An arginine on a strand of the target, an HTH hxlR-type domain-containing protein, sits just past a proline-rich loop and meets a pair of aspartates from a 94-residue minibinder. All structures and binding effects described here come from computation, not measurement.

Target sequence: MDVKNSCDDPCPIARSLAVAGDAWSILILRDAHAGIARFDQFRKSLGIAPTMLTRRLAALTEEGLLEKRRYSEHPPREEYLLTAAGRDFLPVLFMIGAWGRQYRGGGKLTRFFDAQTGTEIKAVAVDEITGAKIGTRPMRIVTPDES

Starting binder: GEIEILEEEEEENEAEVGIELEEDGLEYYAALNPNTGQVILFVIWDGDLIEEVEGDPSELVSEEEIKSKSPEELLKLIIKRFSDEIKEKMKKYR

Structure prediction before any mutation:
């Protein structure tokens, strides 16, 4: 029913959801950032049906967030690696996690540490120009229809 | 807030009736797509998906077998014959 293609939507969030807007795609990207690259590793980590996994990996590859790399010829074997666009999704995953820790917390949760300093990573989103945490200053929304 | 998301329900209800077979270090999956009648076949070896085939079940079973067997029996026969083909194919990679 949605007659509007999300890729043409002026909203950048809607455009992002067109390529990474389902739970399996987000979780695959999480696993890829954790170093998972092989089909069965994804399958076992996610508990996802093989046909659904194949579809989601193909879509992420077609949309340019993953790429397949052939590493064996006999038999042909491939792994799924993050592209530059896929690697740049990591801060988005961290912000999803930060929200989830705040509002869906409880019990023991996975923690992330800077490997060189040993300090725990605390992700926040800031405005590049002002340095202010997003959500703490007044905001005005402007759509591209400039009349 | 209690609005059901139809796309999530469609994904959860996406039909896949399947069975698996593990033999000699190979994992085989065979699944029937009830909307198309096609069989999807996978082989996982040493952690990788090395074979994925979608096809008409008549390529692996006869019309008589299709007519006389339950869907579960048919899928078991399909996965067994597929595994025999893959075992032969894997010999060529030695």

That arginine is R77. It forms salt bridges with binder D46 and D48, and D48 also reaches target R38 and Y71. Between these aspartates, G47 makes a backbone-to-backbone hydrogen bond with target D40. Binder I44 and L49 lie against target F39, binder F42 covers target P50 and T51, and binder W45, I50 and Y93 gather around target P75. Binder E27 and Y29 make polar contacts with target R43. This is the initial working design, and every mutation below is in the binder.

The first candidate carries E59K, and predicted binding is essentially unchanged. Neither glutamate nor lysine at this loop position holds a contact with the target, which may be why the charge reversal is tolerated. E59 stays.

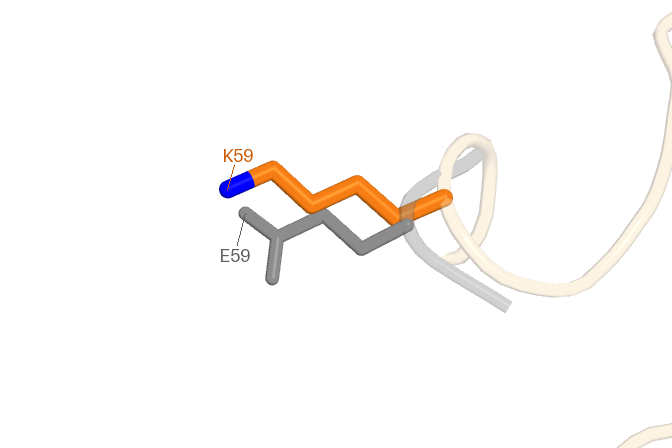
E59K, with the old side chain gray and the new one orange; target residues, blue in close-ups, are too distant to appear here. The close-ups each come from a single predicted structure, whose polar contacts are dashed; the text goes by what most predictions agree on, which may be fewer bonds.

W45K, D46W and L49Y together are predicted to destabilize the complex severely. In the working design, W45 on strand 3 rests against target P75 and R77, loop residue D46 pairs with R77, and L49 on strand 4 touches target F39. The candidate has no reliable placement, so its contacts are unknown. Removing an acid and adding a lysine near an arginine could be costly, but no single mutation can be blamed. None is kept.

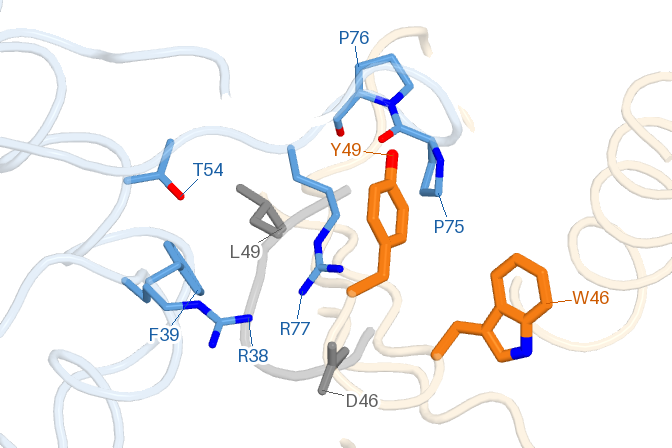
D46W and L49Y laid onto the earlier pose, near target R38, F39, T54, P75 and R77.

With G47E, the modelled interaction gets much weaker. The loop glycine hydrogen-bonds to the backbone of target D40, whereas the glutamate variant finds no convincing binding position. A side chain here may crowd that close approach, and an acidic one could also repel D40. G47 is retained.

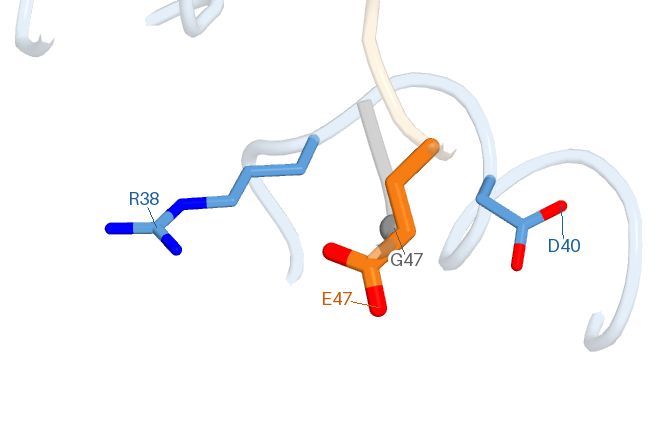
G47E beside target R38 and D40.

I44A makes the design far less likely to bind, by the model. From strand 3, the isoleucine fits against target F39, D40 and R43; with alanine, the binder cannot be placed with confidence. A methyl group probably fills too little of this space, and I44 stays.

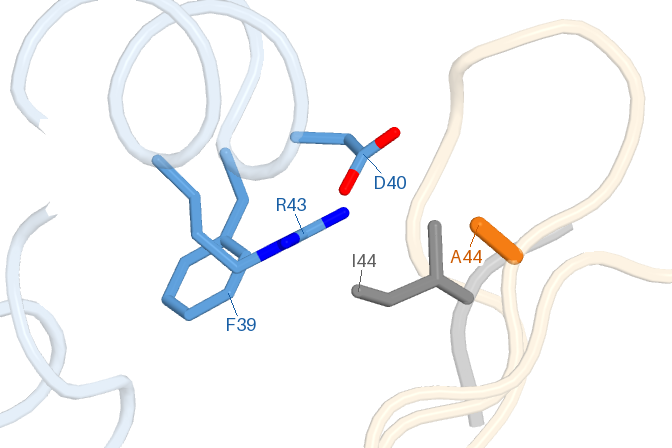
I44A with target F39, D40 and R43.

The next candidate combines L49K, I50M and E52I on strand 4, and predicted binding is sharply reduced. Beforehand, L49 contacts target F39, I50 contacts target P75, and E52 only grazes target T54. Afterwards the arrangement is too uncertain to read. A charged lysine beside the phenylalanine ring is a plausible problem, though it is not tested alone. The set is dropped.

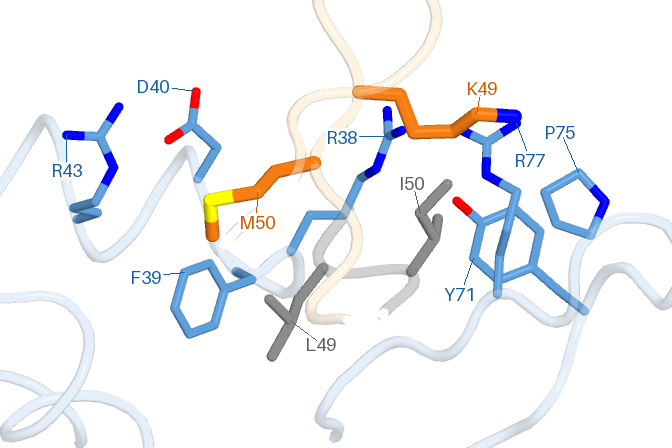
L49K and I50M overlaid on the earlier pose, among target residues including F39, Y71, P75 and R77.

I79L, in helix 2, is predicted to stabilize the complex. Neither side chain has a lasting contact with the target, but the binder shifts. Its L49 gains packing against target T54, its E16 stops packing against target T51, and its E27 no longer sits near the like charge of target D40. The benefit may therefore be indirect, through altered packing within the binder. I79L enters the working design.

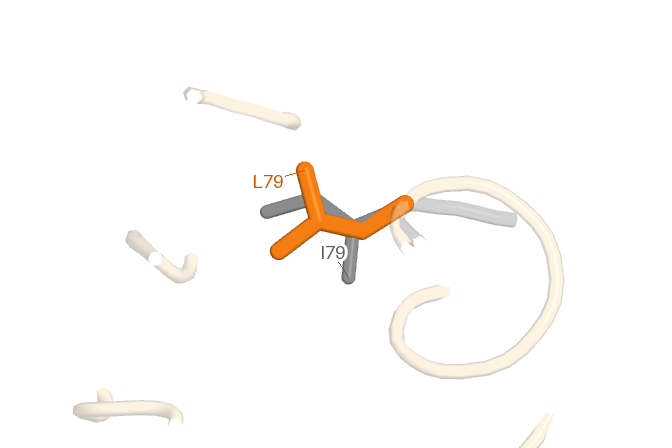
I79L, with the old binder laid onto the new pose and no target residue in range.

Also in helix 2, L75A greatly reduces predicted binding. This position has no steady target contact before or after, yet the pose moves again. Binder E16 returns to target T51, binder I44 packs against target D40, and binder E27 is back near that acid. Lost are the salt bridge from E16 to target R55, the hydrogen bond from Y29 to target R43 and the contact of L49 with target T54. In this sequence background, the shift seems the likely cost. The candidate is set aside.

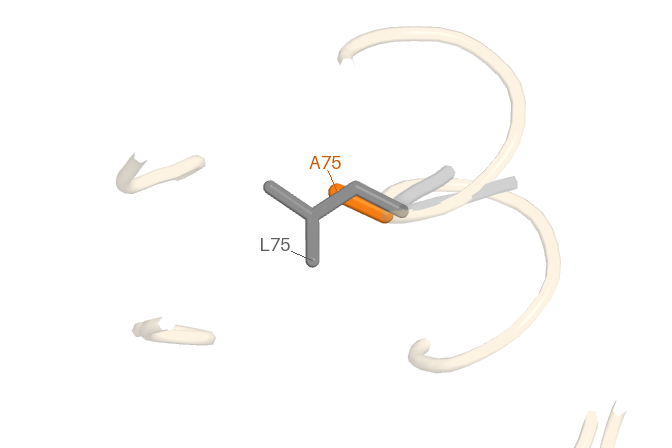
L75A, with the previous binder superimposed on the new pose and no target residue nearby.

Combining E16N, G47E and L49V leaves the modelled interaction far weaker. In the working design, loop residue E16 pairs with target R55, G47 bonds to target D40, and L49 spans target F39 and T54. No dependable pose emerges for the candidate. G47E was damaging alone and may be sufficient explanation, leaving the other effects unresolved. All three are discarded.

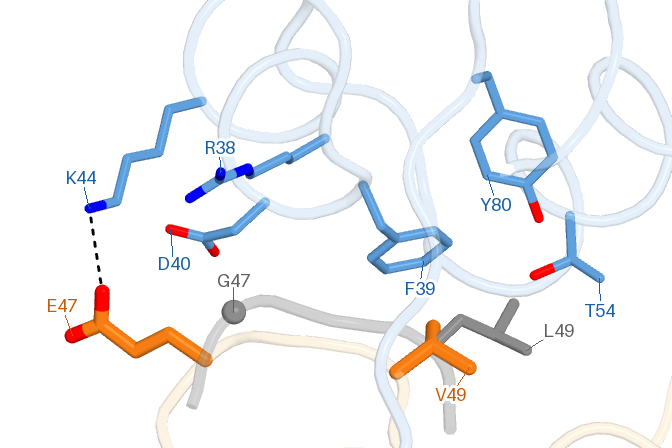
G47E and L49V near target R38, F39, D40 and T54.

I40V leaves predicted binding about the same. Isoleucine on strand 3 leans on target R55, while valine, one carbon smaller, keeps no regular contact. The isoleucine's contact apparently contributes little, and the working design does not change.

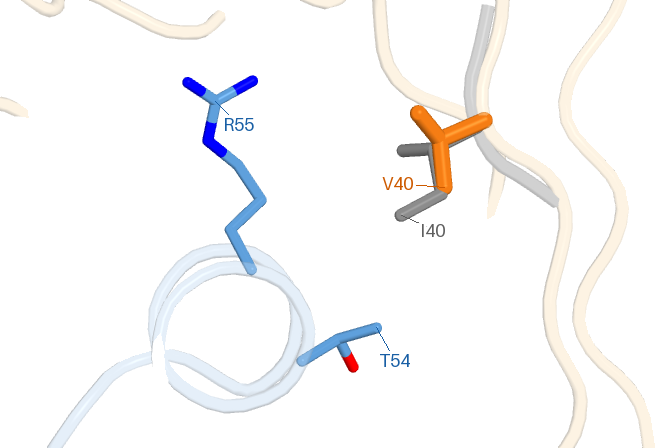
I40V with target T54 and R55.

At the same position, I40L makes the modelled interaction stronger. Leucine keeps the contact with target R55 and also reaches target T54. It is the same size as isoleucine but branches farther from the backbone, which probably helps it meet the threonine methyl and the arginine's hydrocarbon stem. I40L is carried forward with I79L.

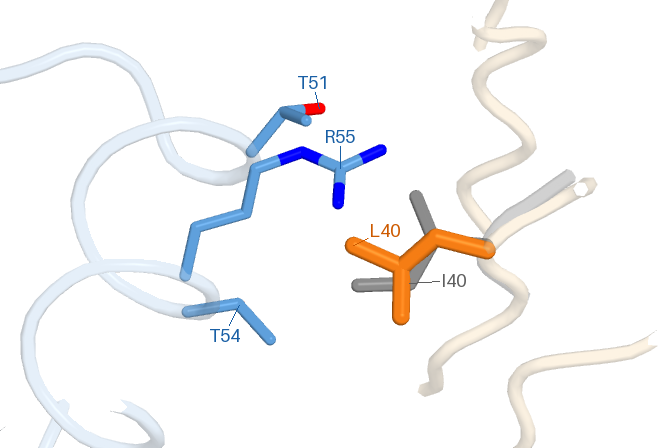
I40L with target T51, T54 and R55.

Predicted binding is reduced for the candidate with I50M, E54S and S83A. On strand 4, methionine touches target P75 as isoleucine did, but serine gives up the salt bridge between binder E54 and target R55. Position 83, in helix 2, holds no target contact either way. The missing charge pair is the most visible explanation, although the mutations are not separated. None is adopted.

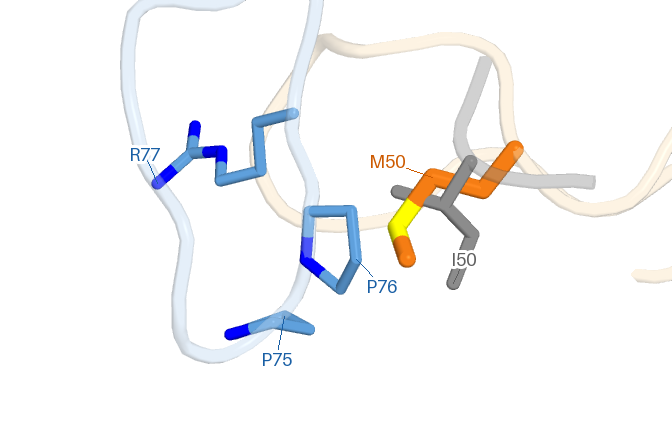
I50M beside target P75, P76 and R77.

I66V has no appreciable effect on the modelled interaction. Neither residue at this helix 1 position engages the target, and the binder seems to tolerate the smaller side chain. I66 remains.

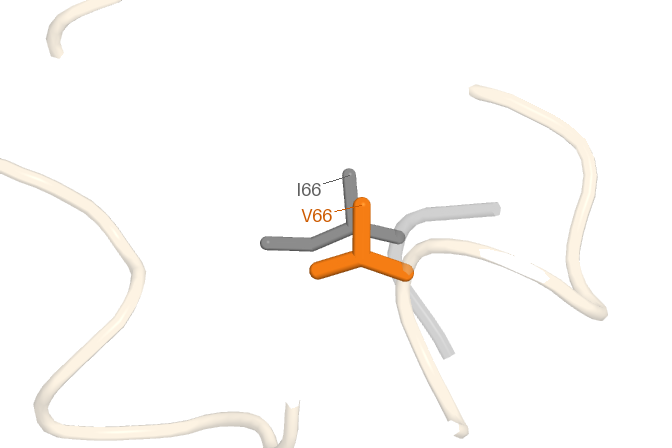
I66V, with no target residue close enough to show.

F42I is predicted to destabilize the complex greatly. The phenylalanine on strand 3 lies across target P50, T51 and T54, and isoleucine maintains none of this. Elsewhere, binder M90 loses its contact with target P75. A broad ring likely covers this stretch of target helix in a way that a shorter, branched side chain cannot. F42 stays.

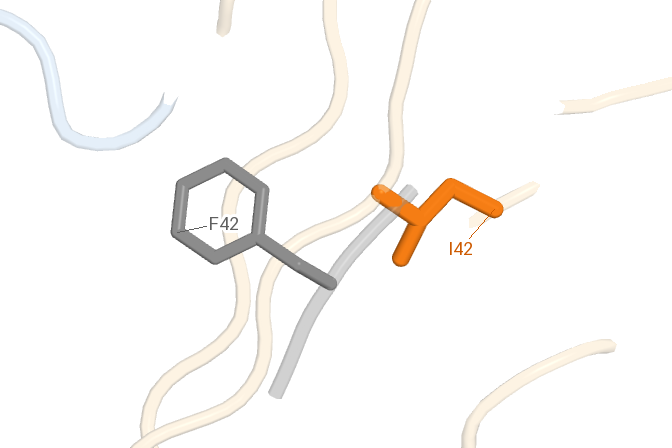
F42I, with the old binder laid onto the new pose and no target residue near enough to draw.

With M90E, the model makes binding much less likely. Methionine reaches from helix 2 to target P75; glutamate does not settle against the target, and binder Y93 also loses its packing with target H74. The proline ring offers a nonpolar surface, presumably a poor partner for a carboxylate. M90 is kept.

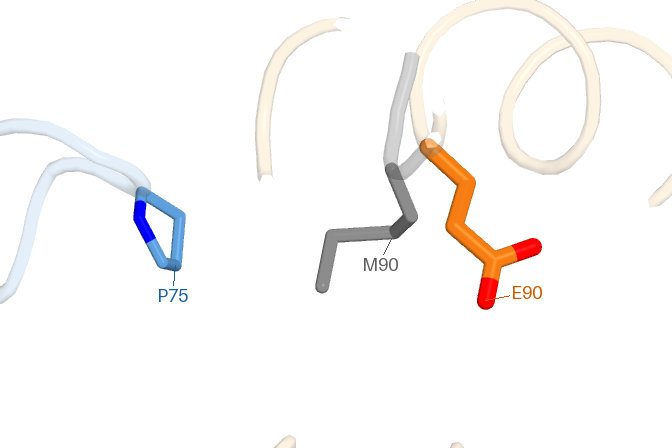
M90E next to target P75.

For N13A, predicted binding is effectively unchanged. The loop asparagine has no persistent target contact, and alanine merely brushes target M52, apparently too lightly to matter. The working design keeps N13.

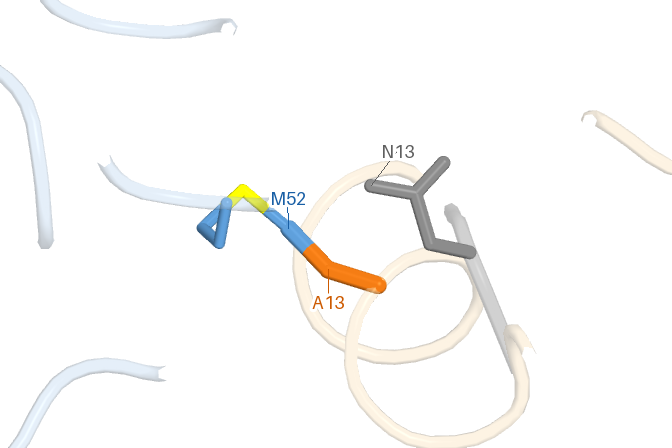
N13A near target M52, with the old binder overlaid on the new pose.

E52S, K69L and L75A arrive together, and predicted binding is improved. On strand 4, E52 rests against target T54, which serine only skims. Loop position 69 and helix position 75 have no steady target contacts in either design, so the contacts do not explain the gain. L75A alone was strongly unfavorable earlier, suggesting that its effect depends on the accompanying mutations or on L40, now present. All three join the working design, with no individual credit assigned.

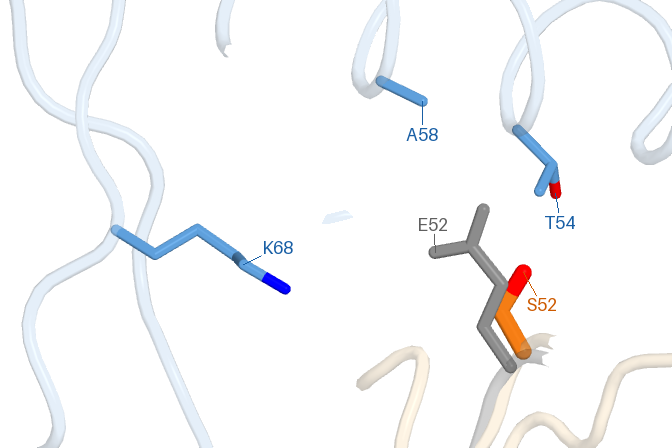
E52S with target T54, A58 and K68.

The modelled interaction holds about level with L6N. This loop position makes no sustained target contact as leucine or asparagine, consistent with its polarity mattering little. The mutation is not taken up.

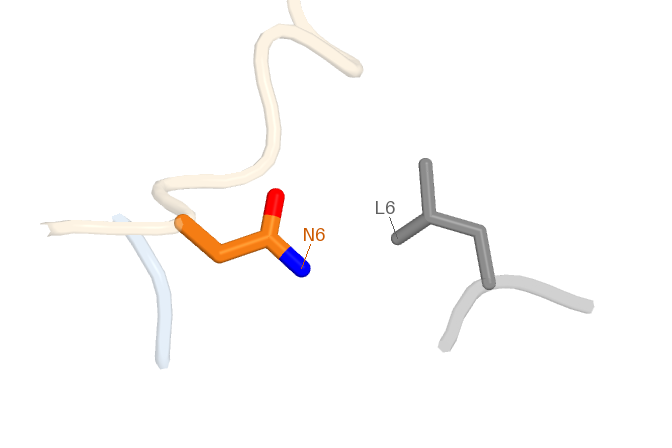
L6N, with the earlier binder placed on the new pose and no target residue within range.

A candidate with I5V, I44L and E54M shows a large drop in predicted binding. Loop position 5 still has no steady target contact. Leucine at 44 keeps touching target F39, while methionine at 54 lies against target R55 without the former salt bridge. The pose shifts, and binder D46 loses its backbone hydrogen bonds to target R38 and R77, along with its packing against R77. Either the new shape at 44 or the lost charge at 54 could contribute. The set is rejected.

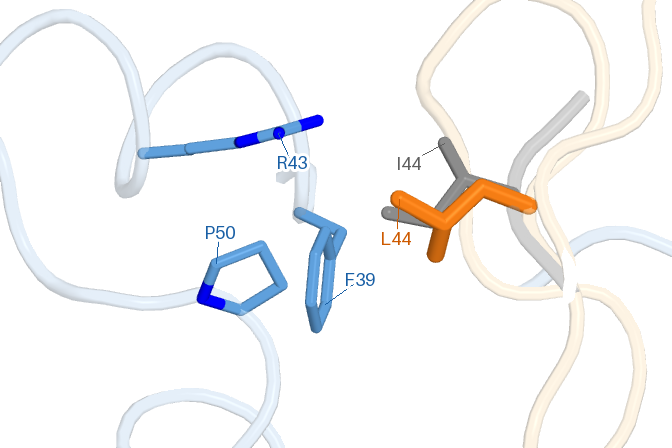
I44L with target F39, R43 and P50.

The best design overall carries I40L, E52S, K69L, L75A and I79L. Its predicted binding is much improved over the start, and its interface is modelled with confidence.

Final binder: GEIEILEEEEEENEAEVGIELEEDGLEYYAALNPNTGQVLLFVIWDGDLIESVEGDPSELVSEEEIKSLSPEELAKLILKRFSDEIKEKMKKYR

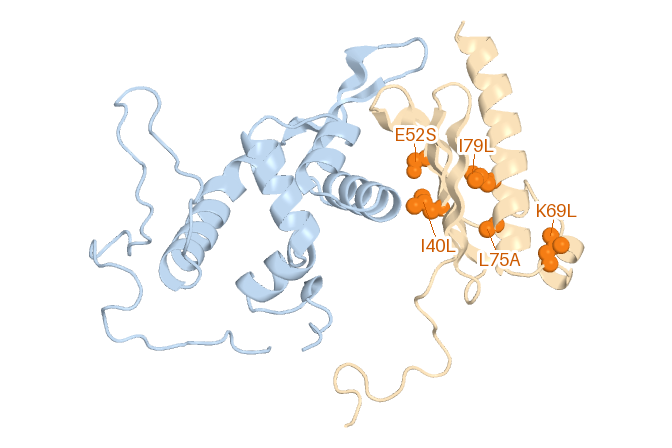
The whole final complex, with the target pale blue, the binder pale orange and side chains that differ from the start as orange spheres.

Against this target, the predictions favor a nonpolar strand surface bordered by acids. On the binder, that means an aromatic F42 over target P50, T51 and T54, I44 and L49 against target F39, and leucine in preference to isoleucine or valine at 40, reaching target T54 and R55. Large side chains at binder W45, M90 and Y93 cover the target loop around P75. The binder's D46, G47 and D48 turn supplies acids for target R38 and R77, with glycine approaching the backbone of target D40. Binder E27 and Y29 engage target R43, while binder E16 and E54 pair with target R55.

The predictions disfavor glutamate at binder positions 47 or 90, alanine at 44, and loss of the ring at 42. Combined mutations also argue, less directly, against removing the acids at 46 and 54 or putting lysine at 45 or 49. Binder positions without target contacts, such as 75 and 79, can still move the modelled interface, so their mutations are best judged in the sequence that will carry them.